Client: The target is the pyridoxamine 5'-phosphate oxidase N-terminal domain-containing protein from Actinomycetes.

Target sequence: MARLATVGAGGRPHLVPVVFALTGDTVATAVDHKPKRSQRLRRLDNIRANPAVCLLVDGYDEDWDVLWWARADGTARVLPPADESAASAAYVRLLADKYAAQYADRPPTGPVVEIAVDRWSGWQATGTA

Starting minibinder: MSDDDNTVTIDKPPGNGSEALINALAALWLRRIRREGRDDPELAERMLRAYRRFWRSALARLQ

Computed backbone of the complex, before any changes:
């Protein structure tokens, strides 16, 4: 589980939880279902207007000596669903392999967000009060 | 808790940036265990437990 940040209209931040898979320095995440024409997903509209994104993964624990986070700053694009794009189909296979129990016989059928990572950053707790 | 000495950055990654990041963070933990745990066995043991939890968590969530 990660948190995906996108830039909304007027520079407004938008943040949602996503699951993702990695291949090289590319992050892929998929929409579970194709959006209906009357329903728009804010994160997809944001990426189409401004491709700058940030993905945060963290390890929270009640023992603060083990805290860490990792952040990918990158450039995203929205790809068609897997049944319309070979690249998207490859990303969906990565997601289904990583989350085999959750996706089992129900792989995501919506658009795919592809993120080219420009910078990885990470931090870890020092183990001191 | 925020200490910029504990932050690692990898710009324009060459295809293995997340692995490089995890390995760099792990190396920081191991250096701290050697340095700060040299004369304090209880601290060294606590830090080693934290390192194992970090490694397990990072592999599960980034890989």
């Amino acid at each position: 589980m990660a948190r995906l940040a996108t830039v909304g209209a007027g520079g407004r931040p938008h943040l949602v939880p996503v699951v993702f898979a990695l291949t090289g320095d590319t992050v892929a995440t998929a929409v579970d279902h194709k959006p209906k024409r009357s329903q728009r997903l804010r994160r997809l509209d944001n990426i189409r207007a401004n491709p700058a994104v940030c993905l945060l993964v963290d390890g929270y624990d009640e023992d603060w000596d083990v805290l860490w986070w990792a952040r990918a700053d990158g450039t995203a694009r929205v790809l068609p669903p897997a049944d319309e794009s070979a690249a998207s189909a490859a990303y969906v296979r990565l997601l289904a392999d990583k989350y085999a129990a959750q996706y089992a016989d129900r792989p995501p059928t919506g658009p795919v967000v592809e993120i080219a990572v420009d910078r990885w950053s990470g931090w870890q707790a020092t183990g001191t009060a | 808790m925020s200490d910029d000495d504990n932050t690692v950055t990898i710009d324009k990654p060459p295809g293995n940036g997340s692995e490089a990041l995890i390995n760099a963070l792990a190396a920081l933990w191991l250096r701290r265990i050697r340095r700060e745990g040299r004369d304090d066995p209880e601290l060294a043991e606590r830090m080693l437990r934290a390192y194992r939890r970090f490694w397990r968590s990072a592999l599960a969530r980034l890989q």

Consultant: All the structures and binding changes here are computed predictions, not laboratory observations.

Client: Assuming the K12R+R32T+R61E variant were built, would it beat the starting design at binding?

Consultant: Probably not; they're predicted to be about even, so the start remains the working design. Binder loop residue 12 bonds to target Asp118 through its backbone, which either side chain allows. In the binder's first helix, Thr32 still touches target Thr126 but lacks arginine's hydrogen bond. In the second, Glu61 trades contacts with target Asp58 and Trp68 for bonds to Met1 and Lys98. Gains and losses may cancel.

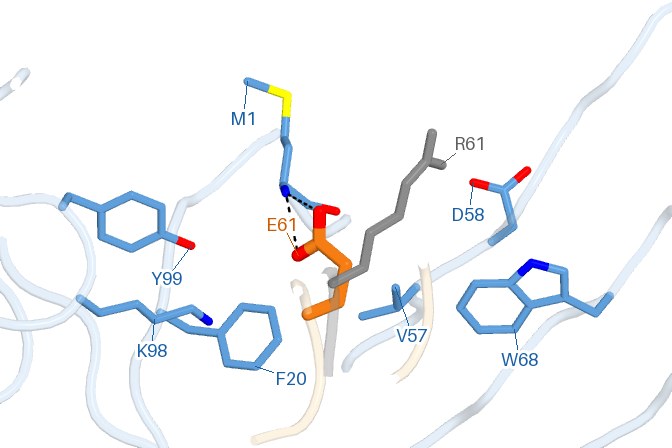
R61E beside target Met1, Asp58, Trp68 and Lys98, with the old side chain gray, the new one orange and target residues blue. Each close-up shows one of several predicted models, with close polar atoms joined by dashes; the text counts only contacts that most of the models share.

Client: How does N16D+L21V alter the way the binder recognises the target?

Consultant: Predicted recognition worsens, and the variant has no reliable placement. In the working design, Leu21 of the first helix lies against target Ala70 and Trp120 through Gly122, and valine may be too short to reach. The backbone of binder Asn16 bonds to target Asp25, so aspartate there could bring like charges together. Either mutation could be responsible.

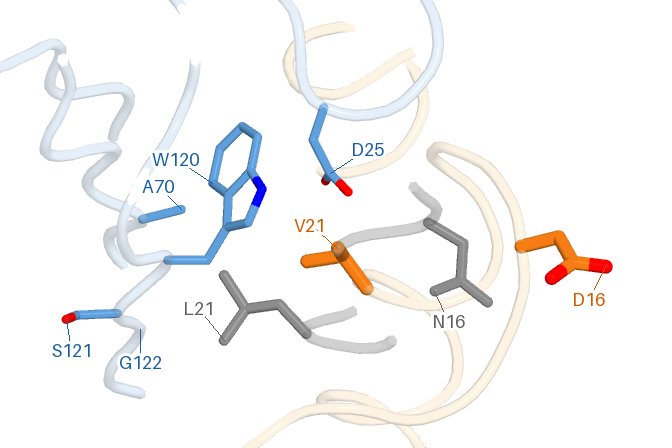
L21V and N16D laid onto the earlier design's pose, near target Asp25, Ala70 and Trp120.

Client: How does K12L+L21F+A50S fare compared with the working design?

Consultant: It is predicted to fare worse, with no dependable complex to inspect. Phenylalanine may crowd the space binder Leu21 fills, while serine makes the second helix's contact with target Val66 more polar. Binder Lys12 also loses its charge, so the cause stays open.

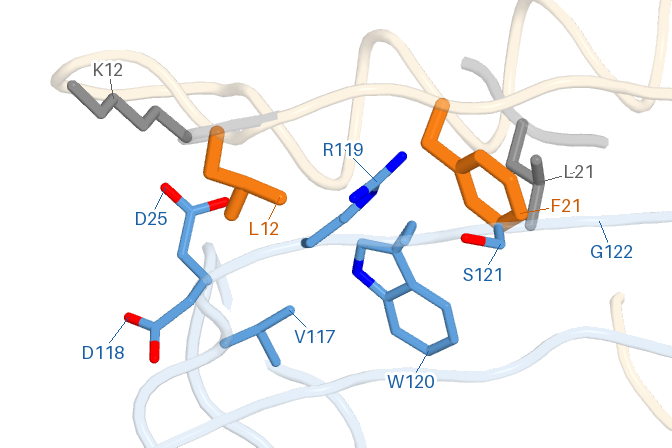
L21F and K12L with target Asp118, Trp120, Ser121 and Gly122.

Client: Does N6S+F54M+L62S cost us anything in binding?

Consultant: Yes, a loss is predicted, and the binding position becomes uncertain. Binder Asn6 ordinarily bonds to the backbone of target Gln124. On the binder's second helix, Phe54 and Leu62 both cover target Trp68, with Leu62 also reaching Val57 and Ala70. Giving up a ring and a leucine plausibly weakens that hydrophobic patch.

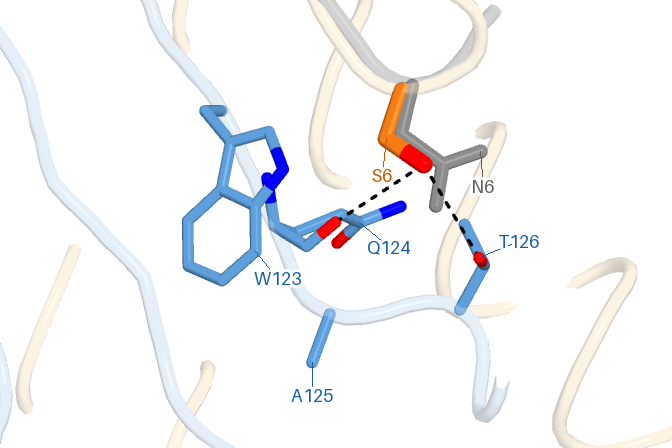
N6S beside target Trp123, Gln124 and Thr126.

Client: Say whether P14R+G17I+R32Q raises binding.

Consultant: It doesn't; predicted binding falls, and no clear arrangement emerges. Binder Gly17 begins the first helix with its backbone bonded to target Asp25, where branched isoleucine may not fit. Replacing binder Pro14 could also loosen the preceding loop, and Gln32 may not keep arginine's bond to target Thr126.

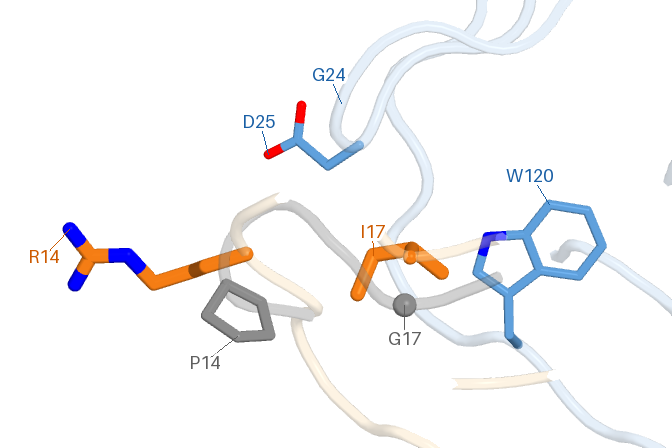
G17I and P14R near target Gly24, Asp25 and Trp120.

Client: Explain what S2N+D4P+F54W does to binding.

Consultant: It enhances predicted binding and becomes the working design. Binder Trp54 rests on target Trp68 as phenylalanine does, and its larger ring may cover that surface better. In the binder's tail, Asn2 just grazes target Trp69 and Trp123, while Pro4 makes no lasting contact. The trial doesn't separate their contributions.

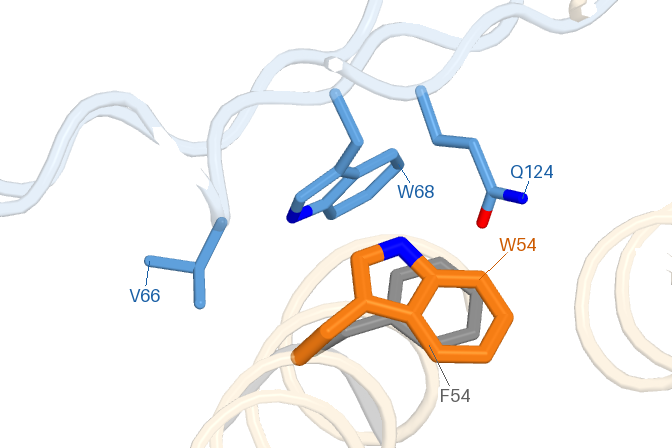
F54W with target Val66, Trp68 and Gln124.

Client: If G17A+L28F+L62V were built, would it beat the working design?

Consultant: Probably not; it is expected to fall far short, and its position on the target is unresolved. Even a methyl at binder position 17 may crowd the approach to target Asp25. Valine could also withdraw binder residue 62 from target Val57, Ala70 and Trp120, while phenylalanine adds bulk where Leu28 only brushes target Gln124.

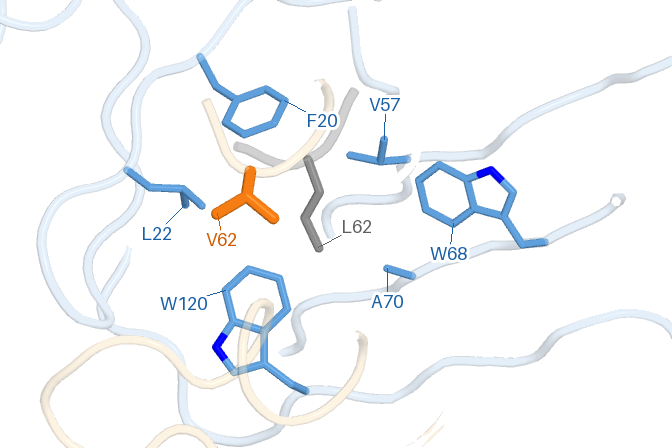
L62V laid onto the earlier design's pose, among target Val57, Trp68, Ala70 and Trp120.

Client: How does N6L+W54F+R61E alter recognition?

Consultant: Modelled recognition worsens. Binder Leu6 settles against target Thr126, Phe54 still meets target Trp68, and Glu61 swaps the bond to target Asp58 for bonds to Met1 and Lys98. Since R61E also appears in an even trial, the smaller ring at 54 is a reasonable suspect, though unproven.

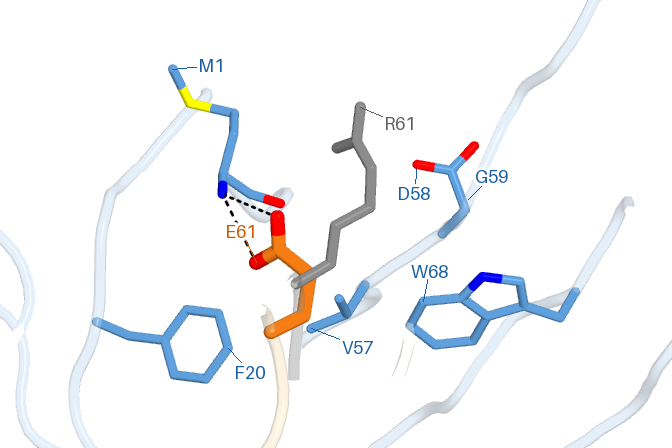
R61E with target Met1, Val57, Asp58 and Trp68.

Client: How does P13W+P14N fare?

Consultant: Worse, by prediction. Binder Pro13 nestles among target Asp25, Val117, Asp118 and Trp120. Tryptophan makes its own bond to Asp25, but the backbone bonds from binder Lys12 to target Asp118, and from Gly15 and Asn16 to Asp25, disappear. The two prolines probably hold the loop in the shape those bonds require.

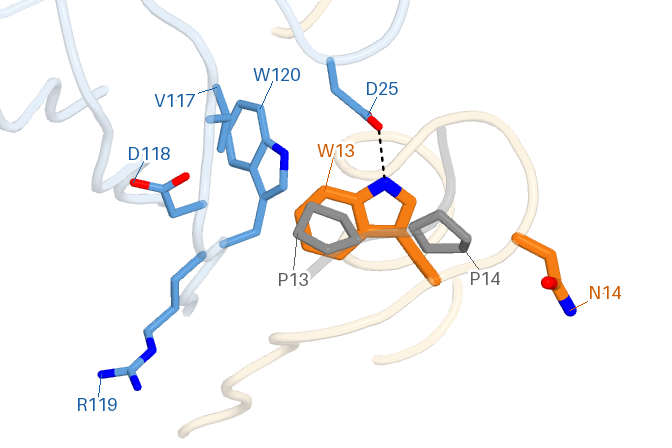
P13W and P14N, with the old binder laid onto the new pose, near target Asp25, Asp118 and Trp120.

Client: Does M1V+T9Q cost us any binding?

Consultant: Yes, binding is expected to drop. On the binder's strand, Gln9 keeps threonine's contact with target Arg119 and adds Ser121, while residue 1 loses only a faint touch on target Trp123. The contacts don't explain the drop, although threonine generally suits a strand better than glutamine.

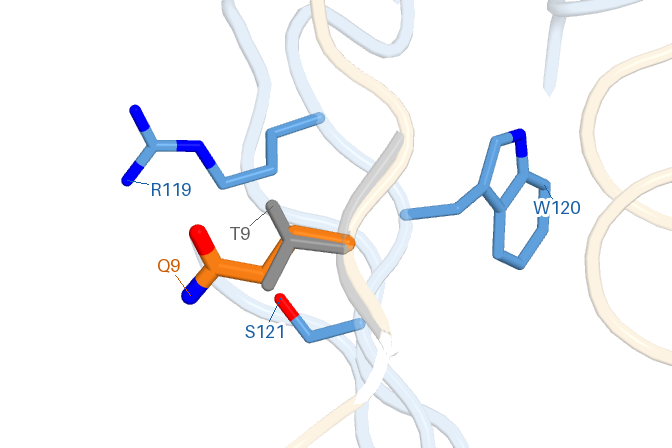
T9Q beside target Arg119, Trp120 and Ser121.

Client: Tell me whether S18A+Q63L raises binding.

Consultant: It does in the prediction, and both mutations join the working design. Binder Ala18 lies against target Trp120 as serine does, but alanine favors a helix and may better suit an aromatic face. At the binder's end, Leu63 skims target Leu22, where glutamine skims Lys98. Both mutations reduce polarity, and either could help.

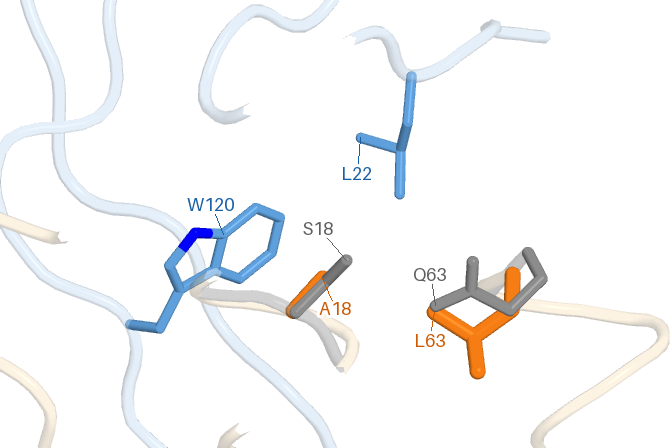
S18A and Q63L with target Leu22 and Trp120.

Client: What does M1S+N16Y+S57W do to binding?

Consultant: It impairs computed binding. On the second helix, binder Ser57 hydrogen bonds to target Trp68; tryptophan gives up that bond and spreads over target Gly59, Tyr60, Asp61 and Trp68. Binder Tyr16 keeps the backbone bond to target Asp25, and Ser1 has no stable partner. Broader contact may be a poor exchange for a small, well-placed polar group.

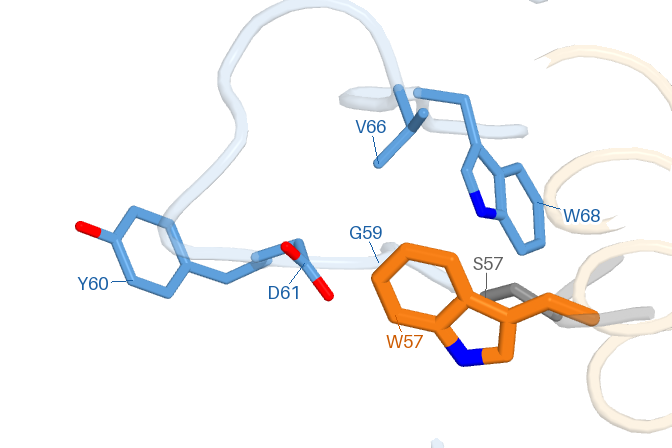
S57W with target Gly59, Tyr60, Asp61 and Trp68.

Client: Would V8T+A58Y, if built, be predicted to beat the working design at binding?

Consultant: Probably not; it is expected to fall short. Binder Thr8 retains the strand's backbone bond to target Gly122, and Tyr58 meets target Trp68 as alanine does. However, binder Leu62 leaves Trp68 and Leu25 leaves target Trp123. The large tyrosine may be pushing the helices out of place.

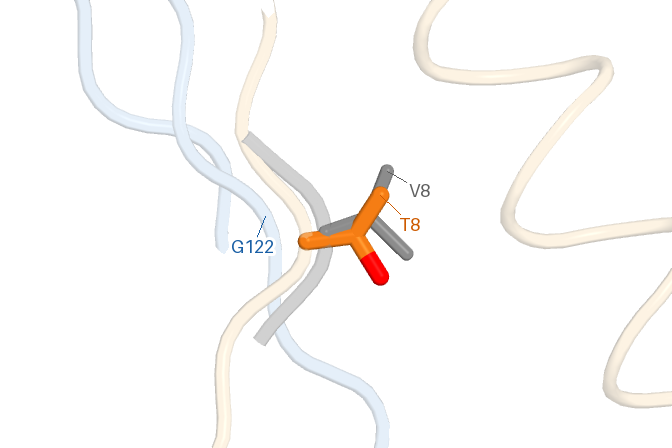
V8T opposite target Gly122.

Client: How does D11E+R61V change recognition of the target?

Consultant: It is predicted to worsen. Binder Glu11 preserves the strand's salt bridge to target Arg119. Binder Val61 touches target Val57 and Trp68 and bonds through its backbone to Lys98, but loses arginine's hold on Asp58. That loss is an uncertain explanation, since the first trial also gives up the Asp58 bond and comes out even.

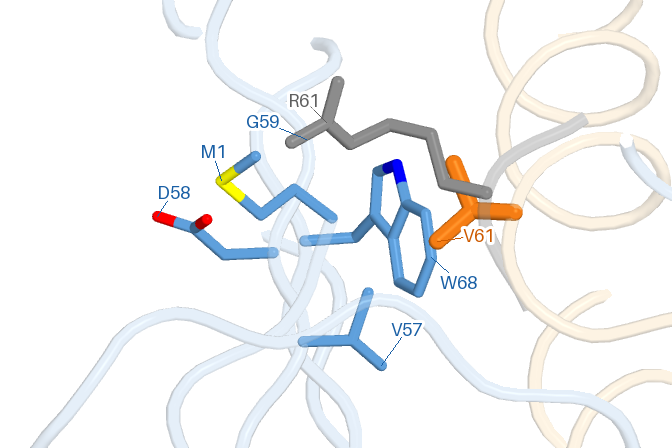
R61V near target Val57, Asp58 and Trp68.

Client: Briefly, how does K12Q+R53E compare with the working design?

Consultant: It fares worse in the model. On the second helix, binder Arg53 forms a salt bridge with target Asp61 and leans on Val66. Glutamate keeps neither contact and is probably repelled by that acidic loop. Binder Gln12 retains its backbone bond to target Asp118, making the charge reversal the likelier cause.

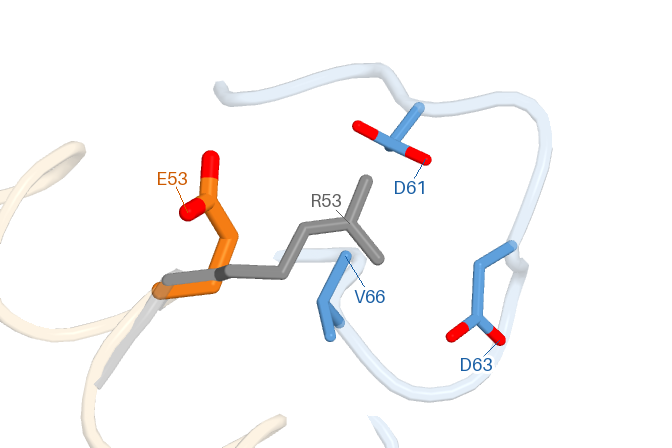
R53E with target Asp61, Asp63 and Val66.

Client: Is there any cost in binding from G17S+A18E+R32I?

Consultant: Yes, a large predicted loss, with no trustworthy bound structure. Glutamate puts a charge where binder Ala18 meets target Trp120, and isoleucine cannot make binder Arg32's side-chain bond to target Thr126. Serine, like isoleucine and alanine in place of binder Gly17, may obstruct the approach to target Asp25, though none is tested alone.

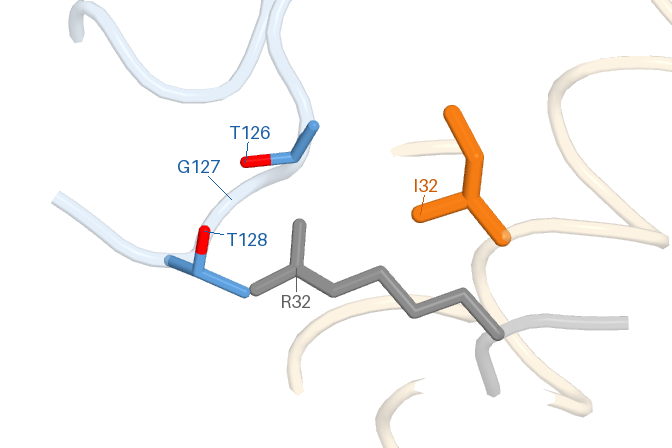
R32I beside target Thr126, Gly127 and Thr128.

Client: Does W29F+R32T+Y51F raise binding?

Consultant: It does, by a large predicted margin, and all three enter the working design. On the first helix, binder Phe29 loses tryptophan's hydrogen bond to target Gln124 but lies against both Gln124 and Thr126. Binder Thr32 stays on Thr126 without arginine's bond, and Leu28 now reaches target Gly127. Smaller side chains may let this helix seat more closely. Binder residue 51 has no persistent target contact before or after, so any benefit there is presumably indirect. No single mutation can take the credit.

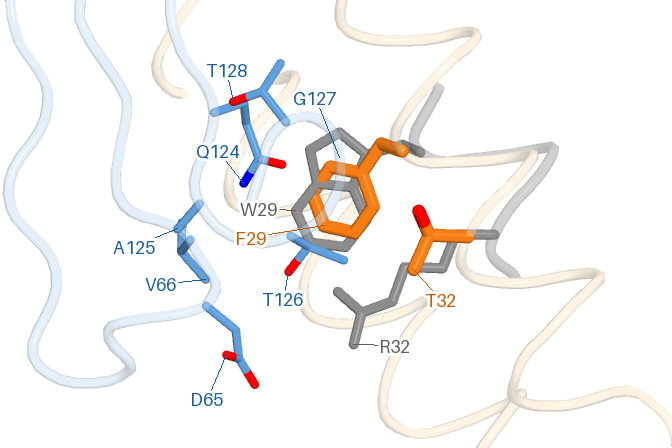
W29F and R32T with target Gln124, Thr126 and Gly127.

Client: Explain the effect of I10Y+P14V+G15L on binding.

Consultant: It greatly impairs predicted binding. Binder Tyr10 keeps the backbone pairing with target Trp120, but binder residues 15 and 16 lose their bonds to target Asp25, and Pro13 comes off Trp120. Replacing a rigid proline and a flexible glycine probably reshapes the loop, though the bulkier tyrosine may contribute.

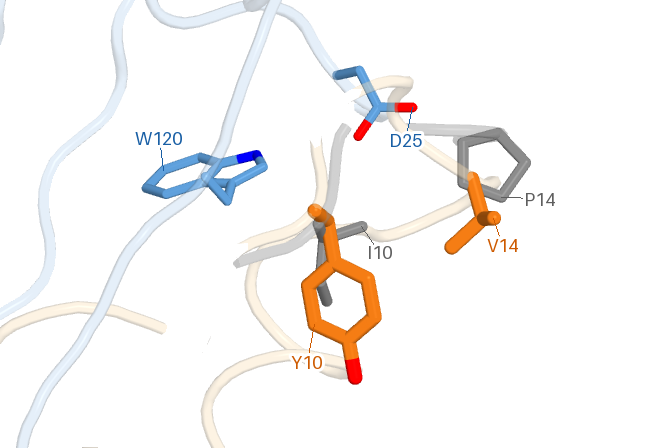
I10Y and P14V near target Asp25 and Trp120.

Client: Which design comes out best overall?

Consultant: The one carrying S2N+D4P+S18A+W29F+R32T+Y51F+F54W+Q63L. It is predicted to bind far better than the start, with a confidently modelled interface.

Final sequence: MNDPDNTVTIDKPPGNGAEALINALAALFLRTIRREGRDDPELAERMLRAFRRWWRSALARLL

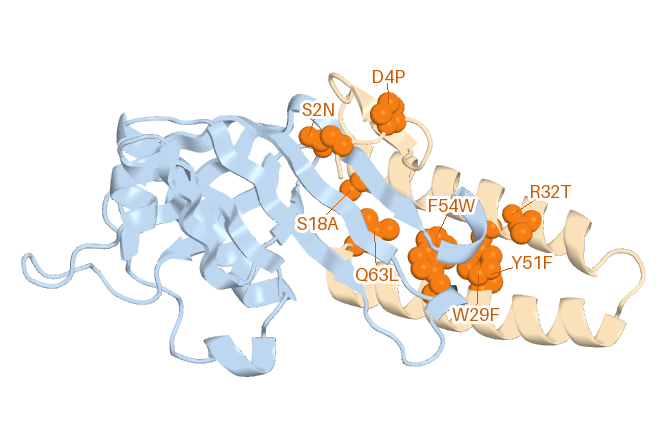
The whole final complex, with the target pale blue, the binder pale orange and side chains that differ from the start as orange spheres.

Client: What does this target want from a binder?

Consultant: The predictions favor a binder strand whose backbone at Val8, Ile10 and the adjoining Lys12 pairs with target Gly122, Trp120 and Asp118, with an acidic residue 11 facing target Arg119. They then favor keeping binder Pro13, Pro14, Gly15 and Gly17, in a turn that presents its backbone to target Asp25.

Along the binder's first helix, they favor small Ala18 against target Trp120, leucines at 21 and 25 over the target's strand, and Phe29 with Thr32 near target Thr126. On the second, binder Trp54, Ser57, Ala58, Arg61 and Leu62 surround target Trp68, while positive Arg53 meets target Asp61.

They disfavor reshaping the turn, resizing binder Leu21, shortening Leu62, adding bulk at 57 or 58, and placing acids at 16, 18 or 53. Because every trial combines mutations, each of these preferences is an inference.